Client: Which surface of the target, a dihydrofolate reductase from Lachnospiraceae, does this 78-residue minibinder cover?

Target: MILIAAVDSAWAIGKGGRLLVKIPRDQKLFLEETLGKTVIMGRKTFLDLPGQQPLYGRRNIVLSRSPEFAPKGVTVCHSIGEVLREVRELPRDEVFVCGGESIYRDFLPYADSAEITKIDYLYDGDRFFPNLDRDSEWELTRESEEETYFDLPFSFCRYERKSGGMRIE

Starting binder: QLRKFNEKEKKEAEEISEELAEEARELLENADEDNAQETLQYLRIYLMYFEEFQERDPEFKPYYEKMSQKIEDFIDSQ

Predicted structure:
Amino acid sequence: MILIAAVDSAWAIGKGGRLLVKIPRDQKLFLEETLGKTVIMGRKTFLDLPGQQPLYGRRNIVLSRSPEFAPKGVTVCHSIGEVLREVRELPRDEVFVCGGESIYRDFLPYADSAEITKIDYLYDGDRFFPNLDRDSEWELTRESEEETYFDLPFSFCRYERKSGGMRIE
Amino acid sequence: QLRKFNEKEKKEAEEISEELAEEARELLENADEDNAQETLQYLRIYLMYFEEFQERDPEFKPYYEKMSQKIEDFIDSQ
């Protein structure tokens, strides 16, 4: 299980339910990494997708407590346990957690790695990814060369959980 | 409401637009039955940026219109 996110200098992921910035290279990487695979997201993140449609070419799993939430083309789960059972037999490197804040927090114990786009800027964000640089269970294992978008510096980082993600039996 | 480009940003947006248009050309040249849907997903990402750029400066409208037409033509050819 892989967490995937873009964060600012304070590990912020969004403001007012929206991404802080959209970077073409990051959007392209997200597509390349997830196409043909499984994505897990919260209801709010799903409702922010273009046209409120599932991500094309991926198995979309949406975690929602609402029994009435049943969009077409989506597997709806009502608990973390349901999600974990749904993906139990899938290759762990083909399952991606895409946010938002509560979803990243809830799935962090089960993740093996995190693909983090680090944006070298401080936004006024109100939603956060758990700061892996301050988590002794996680280590930075790969960092790309720095790139820019409108003078906004960013890099692609991989973090790995030292003990691996928790398994369900 | 998106803020208009300053002169530096406008030049960078032109460079990005040319790069994305060239990437789209290469994707379309290498497209086949096996990768057609993946190709379409990349083109839709590029269209999203051209849509934002033209909202910030109408001079970018040709990039948006050309990409929109390429997407329509590609869909019709499938």
């Amino acid at each position: 299980m892989i967490l995937i996110a873009a964060v600012d200098s304070a590990w912020a992921i969004g403001k007012g339910g929206r991404l802080l910035v959209k970077i073409p290279r990051d959007q392209k990487l997200f597509l390349e990494e997830t196409l043909g695979k499984t994505v897990i997201m919260g209801r709010k993140t799903f409702l922010d997708l273009p046209g409120q449609q599932p991500l094309y070419g991926r198995r979309n799993i949406v975690l929602s407590r609402s029994p009435e939430f049943a969009p077409k083309g989506v597997t709806v789960c009502h608990s973390i346990g349901e999600v974990l059972r749904e993906v139990r037999e899938l290759p762990r490197d083909e399952v991606f957690v895409c946010g938002g804040e509560s979803i990243y927090r809830d799935f962090l114990p089960y993740a093996d790695s995190a693909e983090i786009t680090k944006i070298d800027y401080l936004y006024d964000g109100d939603r956060f990814f758990p700061n892996l640089d301050r988590d002794s269970e996680w280590e930075l294992t790969r960092e790309s060369e720095e790139e820019t978008y409108f003078d906004l510096p960013f890099s692609f980082c991989r973090y790995e959980r030292k003990s691996g993600g928790m398994r369900i039996e | 409401q998106l803020r208009k480009f300053n002169e530096k940003e406008k030049k960078e947006a032109e460079e990005i637009s040319e790069e994305l248009a060239e990437e789209a050309r290469e994707l379309l040249e290498n497209a086949d039955e096996d990768n057609a849907q993946e190709t379409l997903q990349y083109l839709r990402i590029y269209l999203m940026y051209f849509e934002e750029f033209q909202e910030r400066d109408p001079e970018f409208k040709p990039y948006y219109e050309k990409m929109s037409q390429k997407i329509e033509d590609f869909i019709d050819s499938q």

Consultant: It covers a target helix carrying P24, Q27, K28, L31 and E32, the loop residues K22, I23, L35 and Y56, and a patch formed by Y149, F150 and D151. The binder meets them mainly with two helices. All structures and binding effects here are computed estimates, with no experimental test behind them.

Client: The first round combines E9->G, E23->Q and Q41->L in the binder. E9 rests against the target's F150, E23 forms a salt bridge with K28, and Q41 touches L31 and Y56. Is predicted binding lower or higher?

Consultant: Lower, so the start remains the running best. The model finds no reliable placement for this variant. Losing the charge pair or loosening the first helix with glycine could matter, but no single mutation can be blamed.

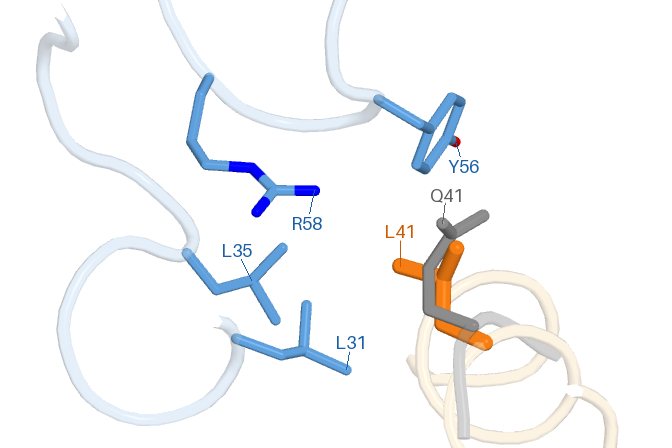
Binder mutation Q41->L, with the old side chain in gray, the new one in orange, and target residues L31, L35, Y56 and R58 in blue. Only one of the repeated predictions is pictured each time, with dashes for its possible hydrogen bonds; the discussion ignores those that don't recur across predictions.

Client: Binder E38 lies against the target's L35. In the model, does E38->N tighten or loosen the complex?

Consultant: Neither; the modelled complex is about as tight, and E38 stays. N38 touches Y56 instead. Binder Q41 gains hydrogen bonds to R58 and the Y56 backbone, and Y49 to Q27, while Y42 loses its packing against E32 and Y49 against I23. These shifts may cancel.

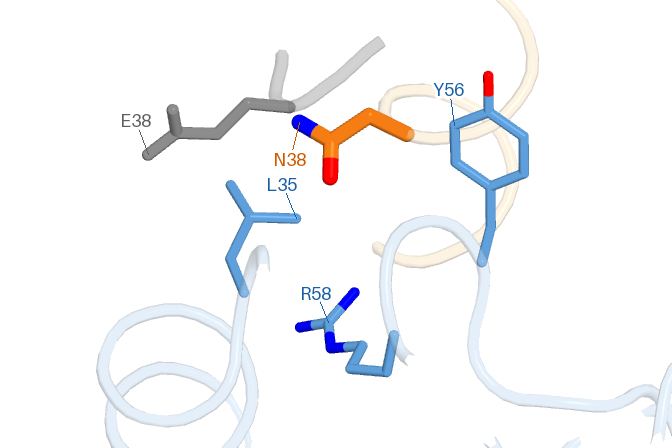
E38->N beside target L35, Y56 and R58.

Client: Binder K8 makes a salt bridge with the target's D151. Is K8->I likely to make the binder stickier?

Consultant: No, likely less sticky, so K8 is kept. Isoleucine finds no lasting partner, and binder E9 now sits near the similarly charged D151. That repulsion may contribute.

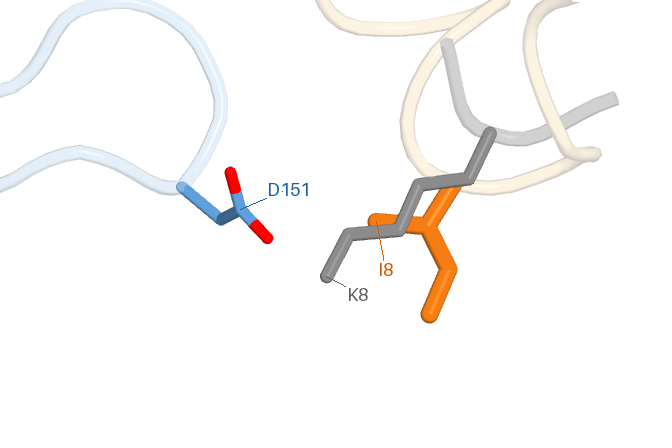
K8->I with target D151.

Client: Next come Q37->G, E38->Y and Y49->F together. Binder Q37 touches the target's Y56, and E38 touches L35. Y49 lies against K22, I23 and P24 and hydrogen bonds to the I23 backbone. Is predicted binding lower or higher?

Consultant: Much higher, and all three mutations enter the running best. G37 only grazes Y56, while Y38 spans L35 and Y56. F49 gives up the hydrogen bond, keeps the other contacts and adds Q27. Better nonpolar packing is plausible, though this round cannot divide the credit.

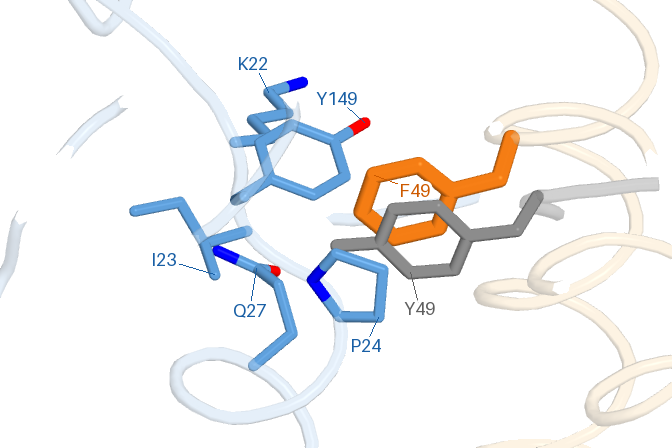
Y49->F among target K22, I23, P24, Q27 and Y149.

Client: In this design, binder Y46 leans on the target's K28. Does Y46->F tighten or loosen the modelled complex?

Consultant: Neither, so Y46 stays. F46 hardly reaches K28, while binder F49 picks up Y149. The hydroxyl at position 46 seems to matter little overall.

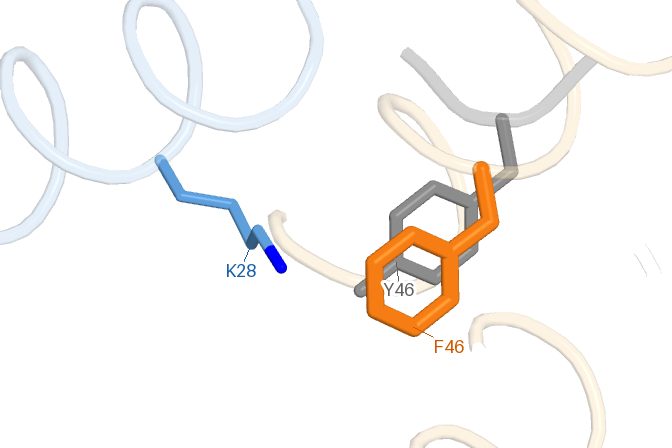
Y46->F near target K28.

Client: Binder I16 nestles against the target's Y149 and F150. Is I16->F likely to make it stickier?

Consultant: No, likely far less sticky, and I16 is retained. F16 touches P24 and Y149 but leaves F150, and binder E12 loses its hydrogen bond to the F150 backbone. The larger ring probably disturbs the fit around that loop.

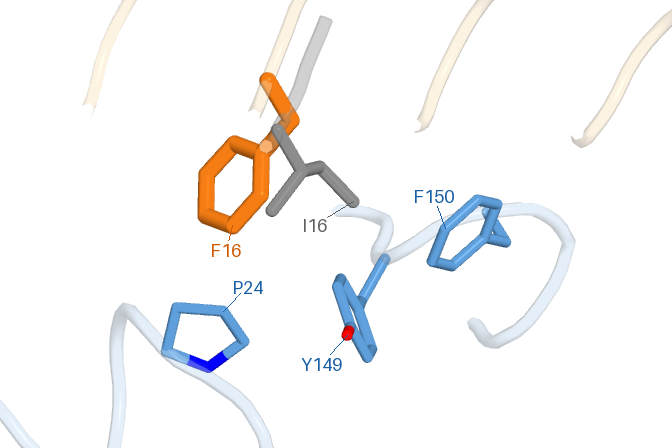
I16->F with target P24, Y149 and F150.

Client: Binder A13, in the first helix, also touches the target's F150. Is predicted binding lower or higher after A13->P?

Consultant: Much lower, so alanine stays. P13 still meets F150, but the binder shifts. Its F5 and E9 leave F150 and the E12 hydrogen bond goes, while K10 reaches D151, F53 reaches Y149 and R56 reaches F150. Proline lacks the backbone NH that a helix uses, so it probably distorts this closely fitted stretch.

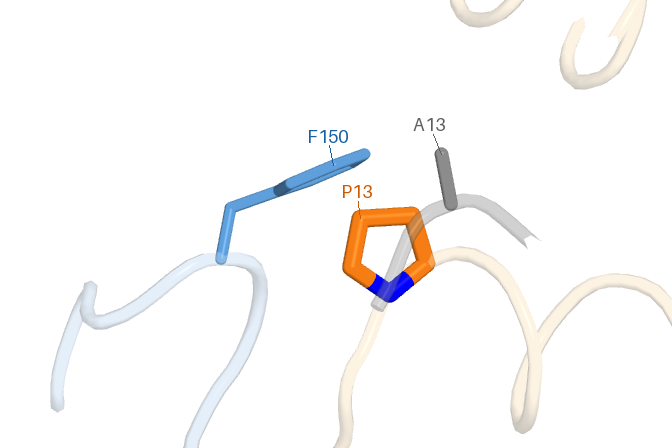
A13->P against target F150.

Client: Binder F53 contacts the target's F150 from the second helix. In the model, does F53->Y tighten or loosen the complex?

Consultant: It tightens the modelled complex, and Y53 joins the running best. The ring still meets F150, and the residue now hydrogen bonds to Y149. The added hydroxyl appears to find a partner without costing any packing.

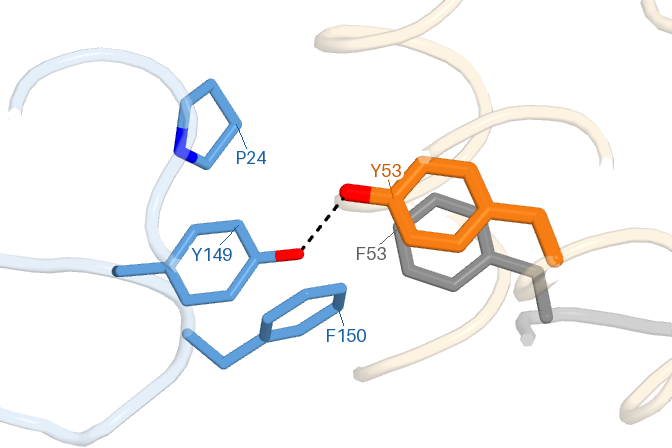
F53->Y near target P24, Y149 and F150.

Client: In the running best, binder Y38 touches the target's L35. Is Y38->V likely to make it stickier?

Consultant: Yes, likely stickier, and V38 is carried forward. Valine also touches L35, so the contacts alone don't explain the gain. A compact nonpolar side chain may suit the leucine better than a large ring or a polar group.

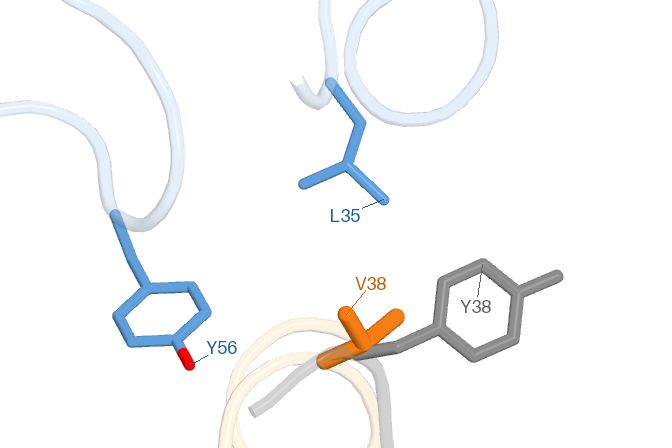
Y38->V beside target L35 and Y56.

Client: Binder F49 sits against the target's K22, I23, P24 and Q27. Is predicted binding lower or higher after F49->Y?

Consultant: Much lower, so F49 remains. Tyrosine regains the hydrogen bond to the I23 backbone but loses Q27. Accommodating the hydroxyl may pull the ring from a better position, or cost more in shed water than the bond repays. This suggests Y49->F contributes to the earlier three-mutation gain.

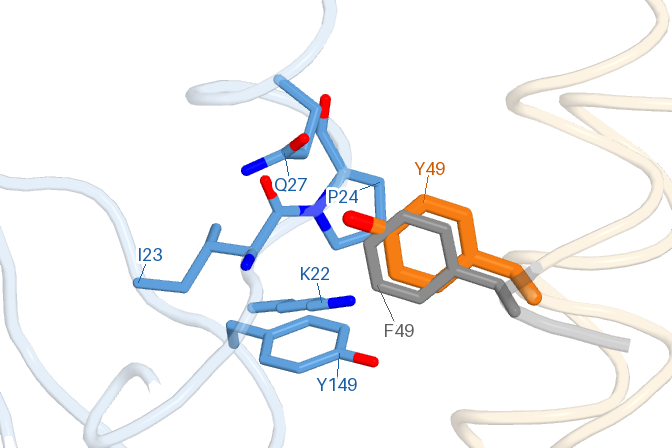
F49->Y among target K22, I23, P24, Q27 and Y149.

Client: Binder Y53 touches the target's F150 and hydrogen bonds to Y149. Does Y53->F tighten or loosen the modelled complex?

Consultant: It loosens it in the model, and Y53 stays. Phenylalanine keeps the F150 contact but cannot make the hydrogen bond. Both directions of this swap point to a useful hydroxyl here, unlike at position 49.

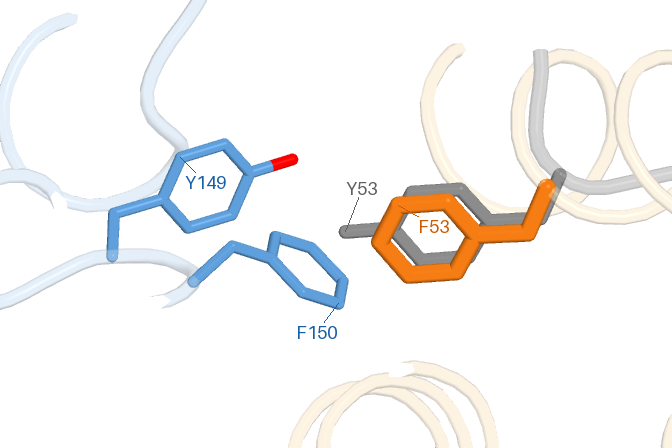
Y53->F with target Y149 and F150.

Client: Binder K8 still pairs with the target's D151. Is K8->F likely to make the binder stickier?

Consultant: No, likely unchanged, so K8 is kept. F8 loses the salt bridge and has no persistent target contact. Isoleucine loses the same bridge and is predicted to weaken binding, so the bridge alone cannot explain both results. The E9 repulsion does not appear here, but the rest of the binder also differs, leaving the cause uncertain.

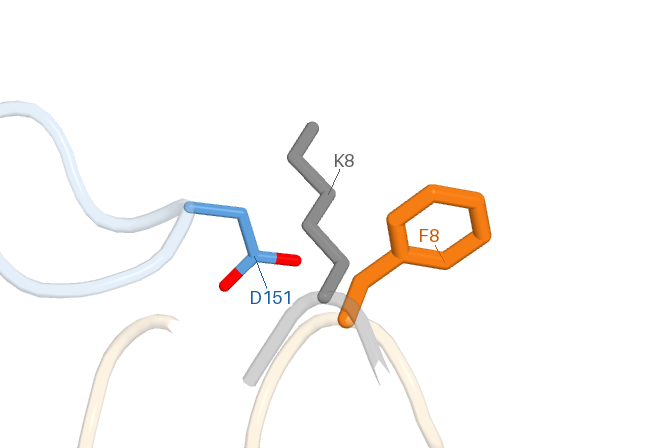
K8->F with target D151.

Client: Binder E23 forms a salt bridge with the target's K28. Is predicted binding lower or higher after E23->F?

Consultant: Much lower, and E23 stays. F23 makes no stable contact with the target, and a new hydrogen bond from binder Q41 to the Y56 backbone does not compensate. The charge pair probably matters, which also fits the first round, although E23->Q has company there.

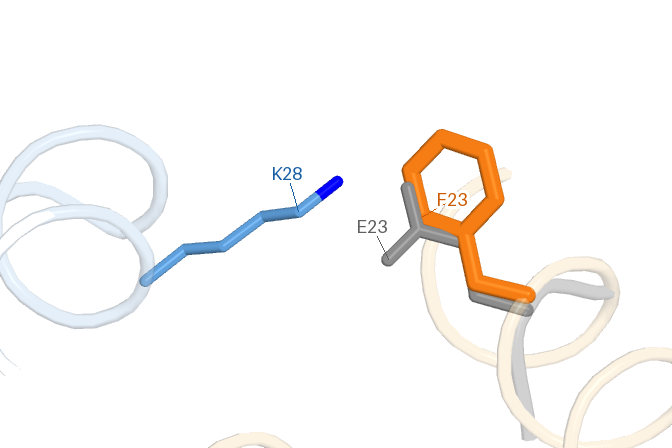
E23->F near target K28.

Client: Binder E29, in the first helix, has no regular contact with the target. Does E29->K tighten or loosen the modelled complex?

Consultant: Neither; the prediction is essentially unchanged, and E29 stays. Lysine makes no regular contact either, so this position is probably too far away for a charge reversal to matter.

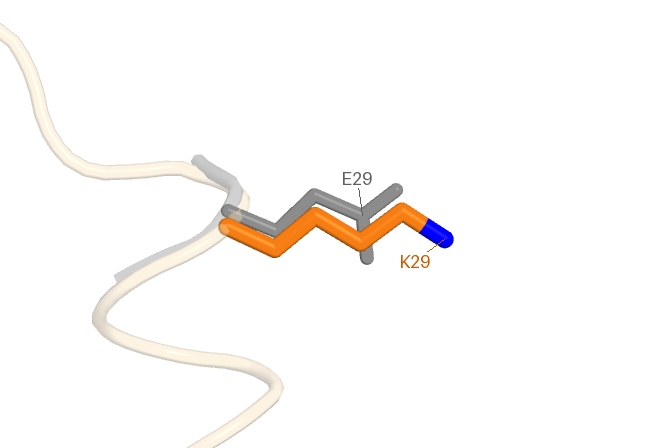
E29->K, with no target residue close enough to draw.

Client: Binder A13 rests against the target's F150. Is A13->F likely to make the binder stickier?

Consultant: No, likely far less sticky, so A13 remains. F13 touches Y149 and F150, and binder L20 reaches P24. However, F5 leaves F150, the K8 bridge to D151 breaks, and E12 loses its hydrogen bond to the F150 backbone. The ring probably props the helix away from the loop. Together with proline, this suggests the position needs something small that suits a helix.

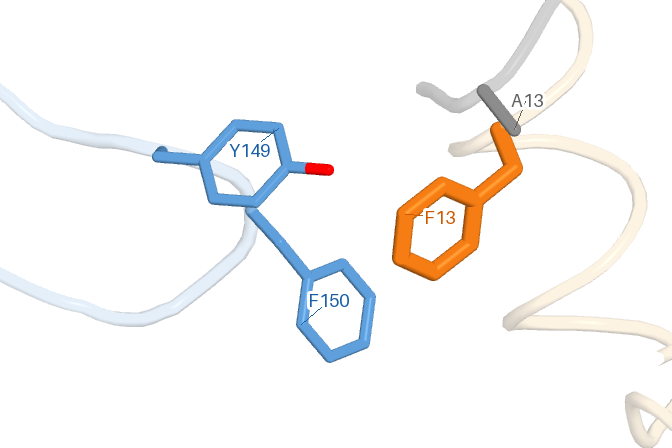
A13->F with target Y149 and F150.

Client: Which design comes out best overall?

Consultant: The one carrying Q37->G, E38->V, Y49->F and F53->Y. It is predicted to bind far better than the start, and the model is confident of its interface.

Final binder: QLRKFNEKEKKEAEEISEELAEEARELLENADEDNAGVTLQYLRIYLMFFEEYQERDPEFKPYYEKMSQKIEDFIDSQ

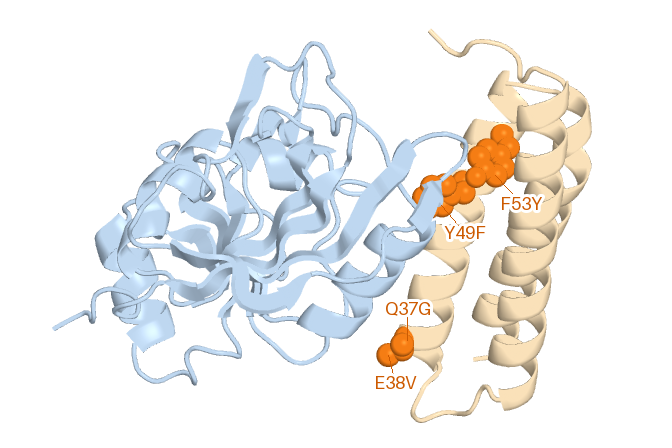
The whole final complex, with the target in pale blue, the binder in pale orange, and side chains that differ from the start as orange spheres.

Client: What does this target want from a binder?

Consultant: The predictions favor a close fit around the target's F150, supplied by binder F5, E9, E12, A13, I16 and Y53. Position 13 does best small, position 16 with isoleucine rather than a ring, and position 53 with a hydroxyl that can reach Y149. E12's hydrogen bond to the F150 backbone looks worth protecting, since it vanishes with each unfavorable mutation at 13 and 16.

Along the target's helix and neighboring loops, they favor phenylalanine at binder position 49, an acidic side chain at 23 facing K28, and compact, nonpolar valine at 38 against L35. Binder Q41, Y42, I45 and M48 complete that surface, though none is varied alone. The evidence for K8 pairing with D151 is mixed, and G37 is never isolated.

The predictions argue against bulky rings at 13 and 16, proline at 13, losing the charge at 23, and a hydroxyl at 49, even though it makes a hydrogen bond.